Tuning a minibinder against a response regulator receiver domain

The target is a response regulator receiver domain-containing protein from unclassified Hyphomicrobiales, and the sequence may cover just one of its domains. The site is mostly helical, spanning Pro30 to Ala43 and Trp120 to Arg134, and mixes nonpolar side chains with charged ones.

Target: MAIPSSASSQSAHIMGNVENRTICVVKDDPFLRLESVCLLEEAGFPVAGFASSERALAYVDHHAEEICLVVAELSYPSELTGLQLARRVAAKWPWIKVAAVSDSESCQISENVIVMTRPWLPTELLAHAFKASRGEA

Starting binder: GFDKFYERLKKRLRKYLESKKLKGDDDDDDDDEFGFNISEEELEKFLKRMKERFKEYEEFFEFLKKN

The 67-residue binder meets this site with its helices 1 and 3. All structures and binding outcomes here are computed, not measured. Each step mutates the incumbent, the best design so far, and is judged against it. Mutated residues are always the binder's.

1. Problem: What does Phe46His/Tyr57Phe do, both in helix 3? Phe46 rests on target Phe31 and Glu35, while Tyr57 hydrogen-bonds to target Glu35 and lies against Leu39 and Pro122. Solution: It is expected to hurt greatly, and no reliable pose emerges. Phenylalanine lacks tyrosine's hydroxyl and histidine is more polar than the ring it replaces, so either could be responsible.

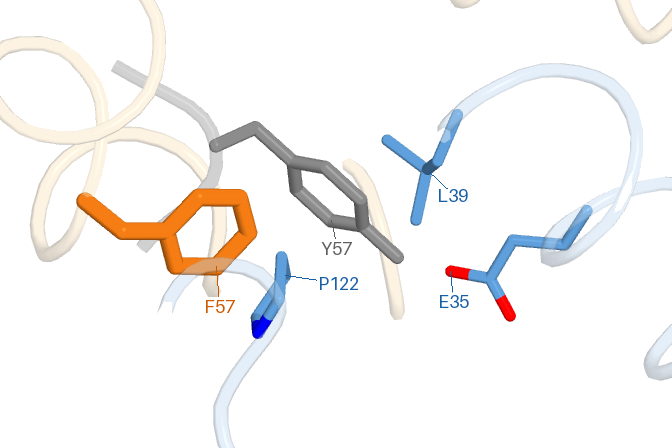
Tyr57Phe is overlaid on the earlier pose near target Glu35, Leu39 and Pro122, with the old side chain gray, the new one orange and target residues blue. Only one of the repeated predictions is pictured each time, with dashes for its possible hydrogen bonds; only those that persist from model to model count as bonds in the text.

2. Problem: Leu9, in helix 1, sits against target Leu34, Glu35 and Cys38, and the binder's Glu42, in helix 3, touches target Phe31. How does Leu9Glu/Glu42Arg fare? Solution: The pair is expected to hurt badly, leaving the placement uncertain. A carboxylate at position 9 would face nonpolar surface and the like charge of target Glu35, a plausible cause, though the arginine may contribute.

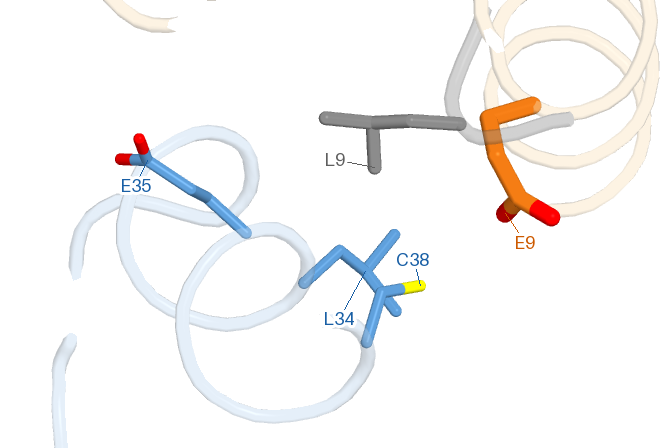
Leu9Glu is overlaid on the earlier pose near target Leu34, Glu35 and Cys38.

3. Problem: Tyr57 bonds to target Glu35, and Phe63, further along helix 3, covers target Leu126 and Phe130. What follows from Tyr57Ser/Phe63Leu? Solution: Expect it to hurt severely. Without a dependable pose we can only infer why: serine's hydroxyl probably falls short of target Glu35, and both mutations remove aromatic surface.

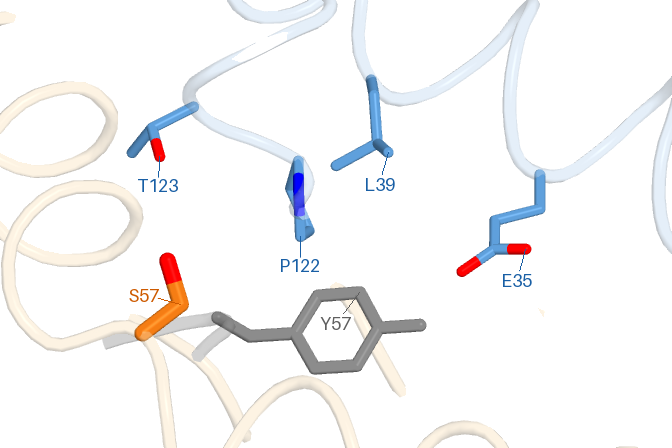
Tyr57Ser is overlaid on the earlier pose near target Glu35, Leu39, Pro122 and Thr123.

4. Problem: And Tyr57Met/Phe61Pro? Tyr57 lies between target Glu35, Leu39 and Pro122, and Phe61, a helical turn later, leans on target Glu42. Solution: This is expected to hurt a great deal, with the binder's position unresolved. Methionine cannot replace the hydroxyl's hydrogen bond, and proline, lacking a backbone NH, may distort helix 3.

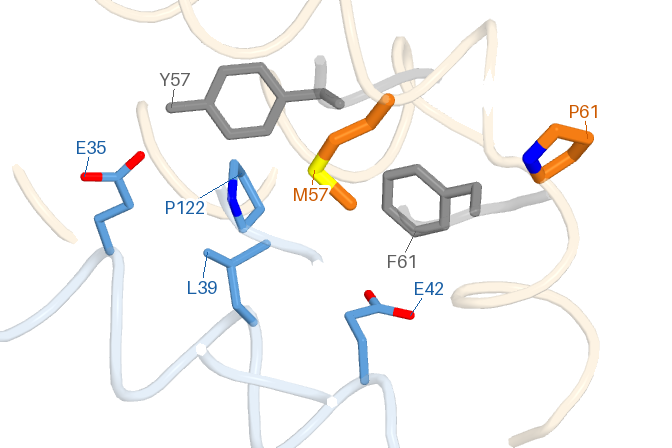
Tyr57Met/Phe61Pro is overlaid on the earlier pose near target Glu35, Leu39, Glu42 and Pro122.

5. Problem: Arg12, in helix 1, lies along target Cys38 and forms a salt bridge with Glu41, while Ser39, in helix 3, grazes target Phe31. What comes of Arg12Glu/Ser39Thr? Solution: The mutations are expected to hurt heavily and yield no trustworthy complex. The charge reversal is the likelier cause, since it sets an acid opposite target Glu41.

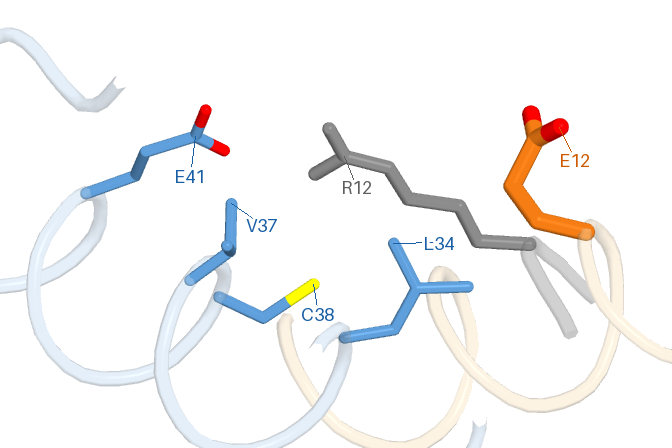
Arg12Glu is overlaid on the earlier pose near target Leu34, Val37, Cys38 and Glu41.

6. Problem: Ser39 only brushes target Phe31, whereas Phe60, in helix 3, contacts target Leu39, Pro122, Thr123 and Leu126. How does Ser39Tyr/Phe60Val compare? Solution: It is expected to hurt. Tyr39 still hardly reaches the target, and Val60 keeps the old ring's partners. The binder's Met50 gains target Glu35, and its Phe5 loses target Glu42. These contacts explain little, although valine's branching near the backbone suits helices poorly.

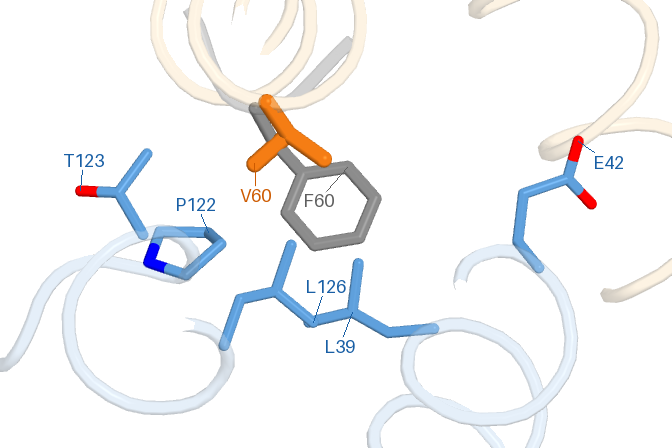
Phe60Val is shown with target Leu39, Pro122, Thr123 and Leu126.

7. Problem: What if two side chains trade identities, as in Leu9Phe/Phe60Leu? Leu9 touches target Leu34, Glu35 and Cys38, and Phe60 spans target Leu39 to Leu126 across the site. Solution: The swap is expected to hurt sharply, and no convincing pose remains. Both positions stay nonpolar, so shape may be the issue, perhaps a ring crowding the space at position 9.

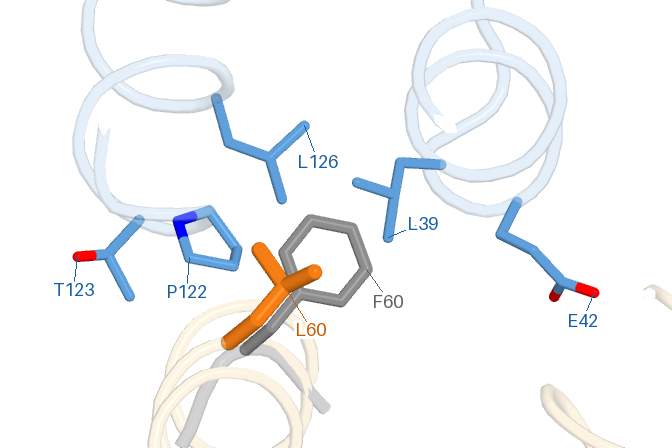
Phe60Leu is shown with target Leu39, Pro122, Thr123 and Leu126.

8. Problem: Phe46 meets target Phe31 and Glu35, and Phe60 meets target Leu39, Pro122, Thr123 and Leu126. Where does Phe46Ala/Phe60Met lead? Solution: It is expected to hurt greatly. Ala46 retains only target Phe31, and Met60 loses target Thr123. The binder's Glu42 and Leu43 also leave target Phe31, suggesting that this end of helix 3 loosens without the ring at position 46.

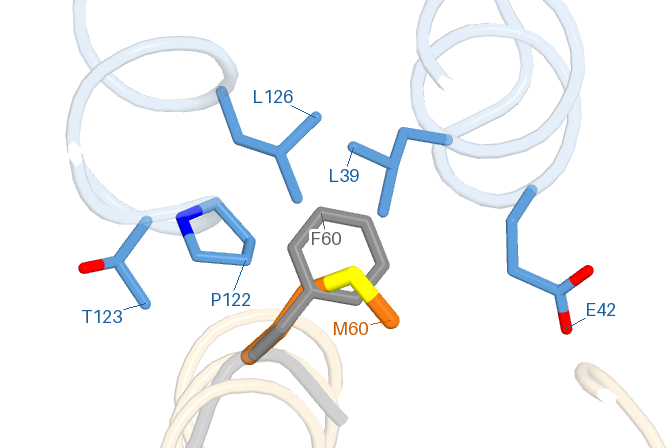
Phe60Met is shown with target Leu39, Pro122, Thr123 and Leu126.

9. Problem: Arg12 pairs with target Glu41 beside Cys38, and Leu43, in helix 3, rests on target Phe31. What is the effect of Arg12Leu/Leu43Ala? Solution: Expect these to hurt badly, with no settled pose. Leucine, like glutamate earlier, cannot form a salt bridge with target Glu41, which hints that the positive charge matters. Alanine also offers target Phe31 less surface.

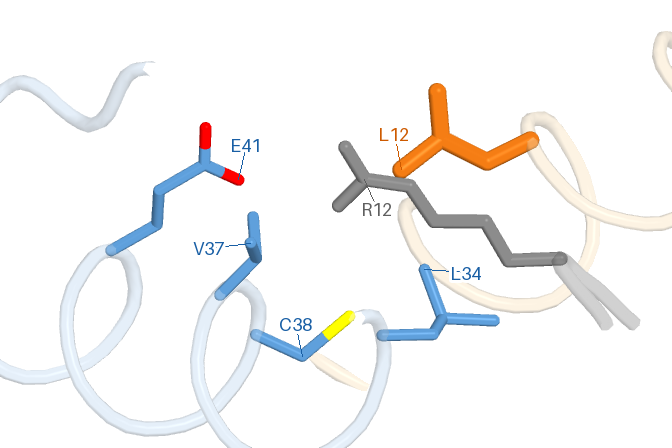
Arg12Leu is shown with target Leu34, Val37, Cys38 and Glu41.

10. Problem: Leu43 touches target Phe31, and Leu64, late in helix 3, nestles against target Glu42, Ala43 and Leu126. What happens with Leu43Phe/Leu64Trp? Solution: The pair is expected to hurt severely, and the docking becomes unreliable. Larger rings add useful surface only where there is room, and either position may lack it.

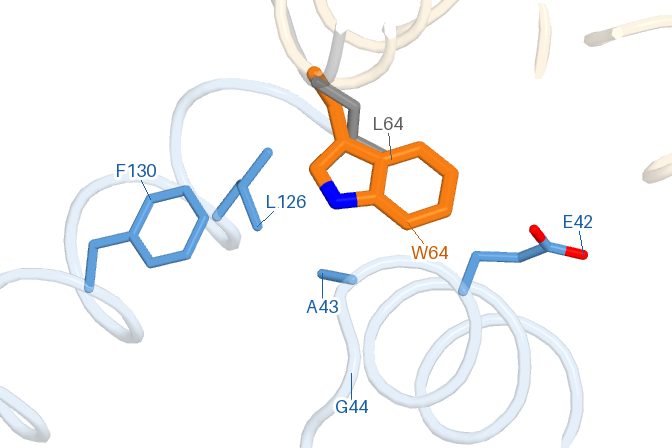
Leu64Trp is overlaid on the earlier pose near target Glu42, Ala43, Leu126 and Phe130.

11. Problem: How about Glu59Lys/Leu64Phe in helix 3? Glu59 skims target Thr123, and Leu64 contacts target Glu42, Ala43 and Leu126. Solution: This is expected to hurt heavily, again without a credible pose. Both aromatic replacements at position 64 have accompanied large losses, which suggests crowding, though the charge reversal cannot be excluded.

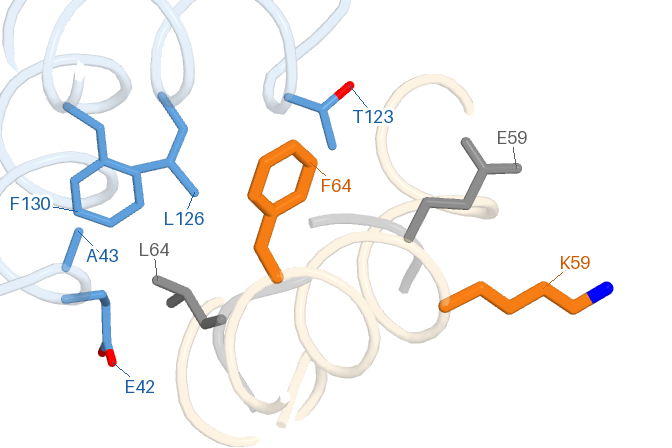
Glu59Lys/Leu64Phe is overlaid on the earlier pose near target Glu42, Ala43, Thr123, Leu126 and Phe130.

12. Problem: Glu56, in helix 3, lies on target Leu121, and its neighbor Tyr57 bonds to target Glu35. What does Glu56Met/Tyr57Phe bring? Solution: It is expected to hurt greatly, and the complex is poorly defined. Every Tyr57 replacement has fared this way, pointing to a need for a hydroxyl that reaches target Glu35, although none is tested alone.

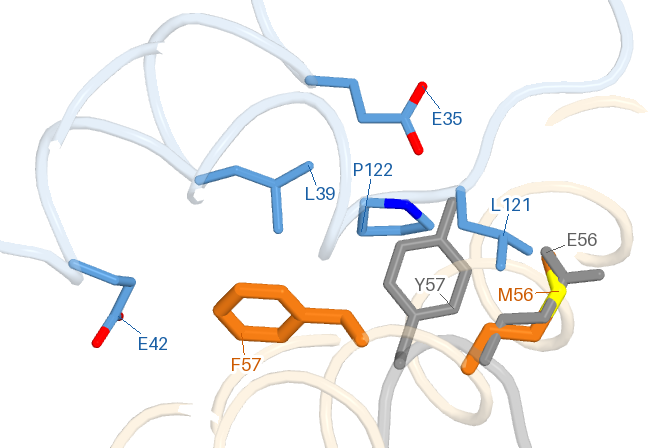
Glu56Met/Tyr57Phe is overlaid on the earlier pose near target Glu35, Leu39, Leu121 and Pro122.

13. Problem: Leu17, in helix 1, has no lasting target contact, while Phe60 touches target Leu39, Pro122, Thr123 and Leu126. How does Leu17Ile/Phe60Val do? Solution: Expect it to hurt. Ile17 reaches target Phe31 and the binder's Glu56 gains target Pro122, but Val60 loses target Leu39. The binder's Phe5, Leu43 and Phe63 also slip from target Glu42, Phe31 and Leu126, respectively. Valine, shared with step 6, may be a poor fit.

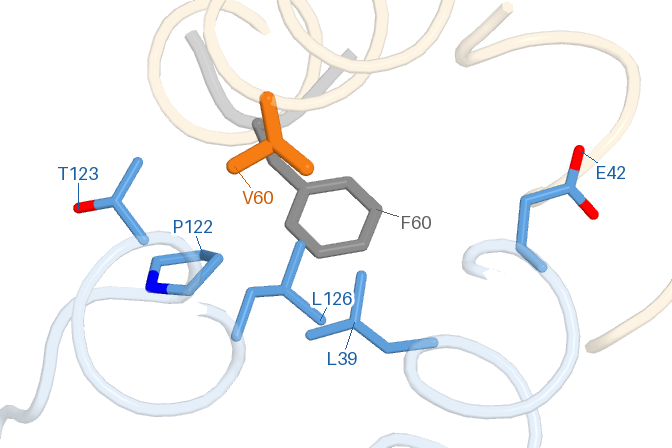
Phe60Val is shown with target Leu39, Pro122, Thr123 and Leu126.

14. Problem: Phe60 touches target Leu39, Pro122, Thr123 and Leu126, while Asn67, in the loop ending the binder, has no lasting target contact. How does Phe60Ala/Asn67Gln do? Solution: It is expected to help, and becomes the incumbent. Ala60 keeps target Pro122 and Thr123 and adds a backbone hydrogen bond to the latter. Gln67 lies on target Phe130 and hydrogen-bonds to Arg134. The binder's Met50 and Glu56 gain target Glu35 and Pro122, respectively, while its Phe5 loses target Glu42. Alanine may let the helix settle closer than valine, leucine or methionine allow, and glutamine reaches further than asparagine, but their contributions cannot be separated.

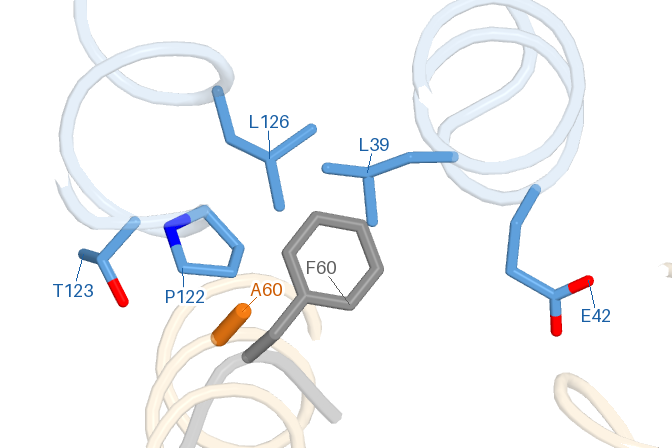
Phe60Ala is shown with target Leu39, Pro122, Thr123 and Leu126.

15. Problem: In the new incumbent's helix 3, Met50 touches target Glu35, and Glu56 rests on target Leu121 and Pro122. What does Met50Val/Glu56Gln change? Solution: The pair is expected to help and is carried forward. Val50 only grazes target Glu35, and Gln56 keeps its predecessor's partners. The binder's Phe61 gains target Leu39, and its Glu42 leaves target Phe31. The contacts offer no clear explanation, though a neutral amide may suit this nonpolar spot on an acidic site better than a carboxylate.

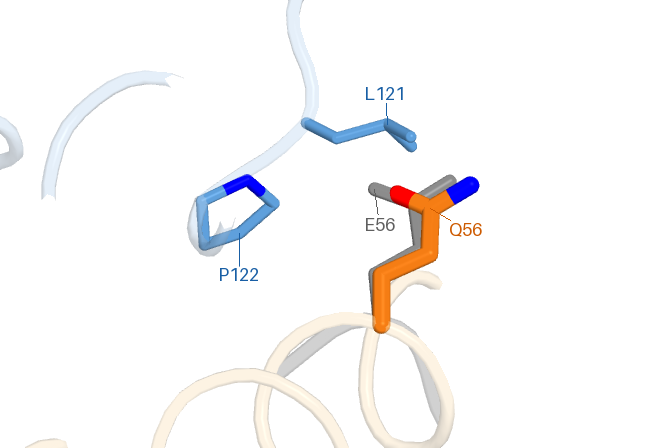
Glu56Gln is shown with target Leu121 and Pro122.

16. Problem: Phe5, in helix 1, covers target Cys38 and Leu39, and Leu64 now touches target Ala43 and Phe130. What results from Phe5Met/Leu64Ala? Solution: It is expected to make little difference, so the incumbent stays. Met5 keeps the old contacts and adds target Glu42, while Ala64 retains only target Phe130. The binder's Gly1 forms a backbone hydrogen bond to target Glu42, and its Arg8 and Arg12 gain target Cys38 and Leu34, respectively. Its Tyr16 loses target Leu34, and its Phe63 loses target Phe130. Gains and losses may simply cancel.

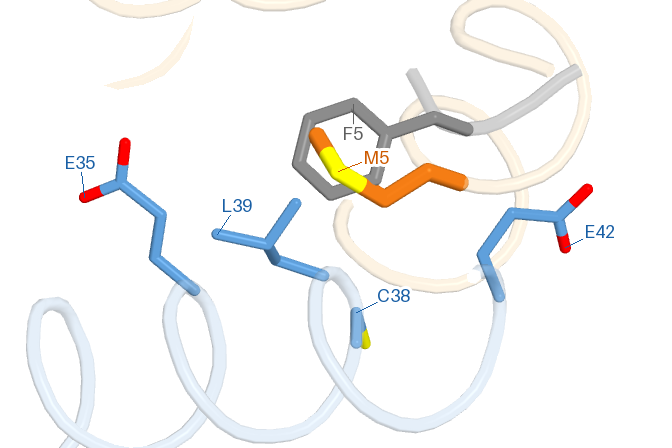
Phe5Met is shown with target Glu35, Cys38, Leu39 and Glu42.

The best design overall comes from step 15 and carries Met50Val/Glu56Gln/Phe60Ala/Asn67Gln. Together these mutations are expected to help greatly relative to the start, and the interface is predicted with confidence.

Final binder: GFDKFYERLKKRLRKYLESKKLKGDDDDDDDDEFGFNISEEELEKFLKRVKERFKQYEEAFEFLKKQ

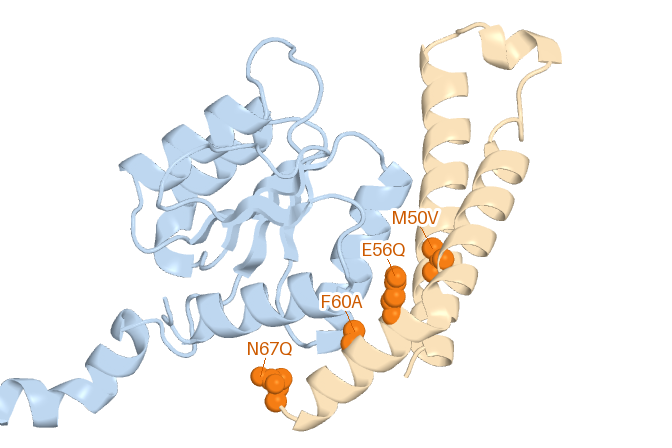
The whole final complex has the target in pale blue, the binder in pale orange and the side chains that differ from the start as orange spheres.

What does this target want? On binder helix 1, the predictions favor nonpolar Phe5, Leu9, Leu13 and Tyr16 along the target surface from Pro30 to Leu39, with Arg8 and Arg12 forming salt bridges to target Glu42 and Glu41. On helix 3, they favor Phe46 against target Phe31, and Tyr57 and Arg53 as polar partners for target Glu35, with the arginine also bonding to the backbone of target Trp120. Neutral Gln56 and small Ala60 suit the region around target Pro122. The binder's Phe61 covers target Leu39, its Phe63 and Leu64 gather around target Phe130, and its Gln67 reaches target Arg134.

Since every mutation is tested in a pair, the cautions are inferences. At binder positions, the predictions argue against replacing Tyr57, Phe46 or Arg12, an acid or ring at 9, proline at 61, aromatic bulk at 64, and valine, leucine or methionine at 60.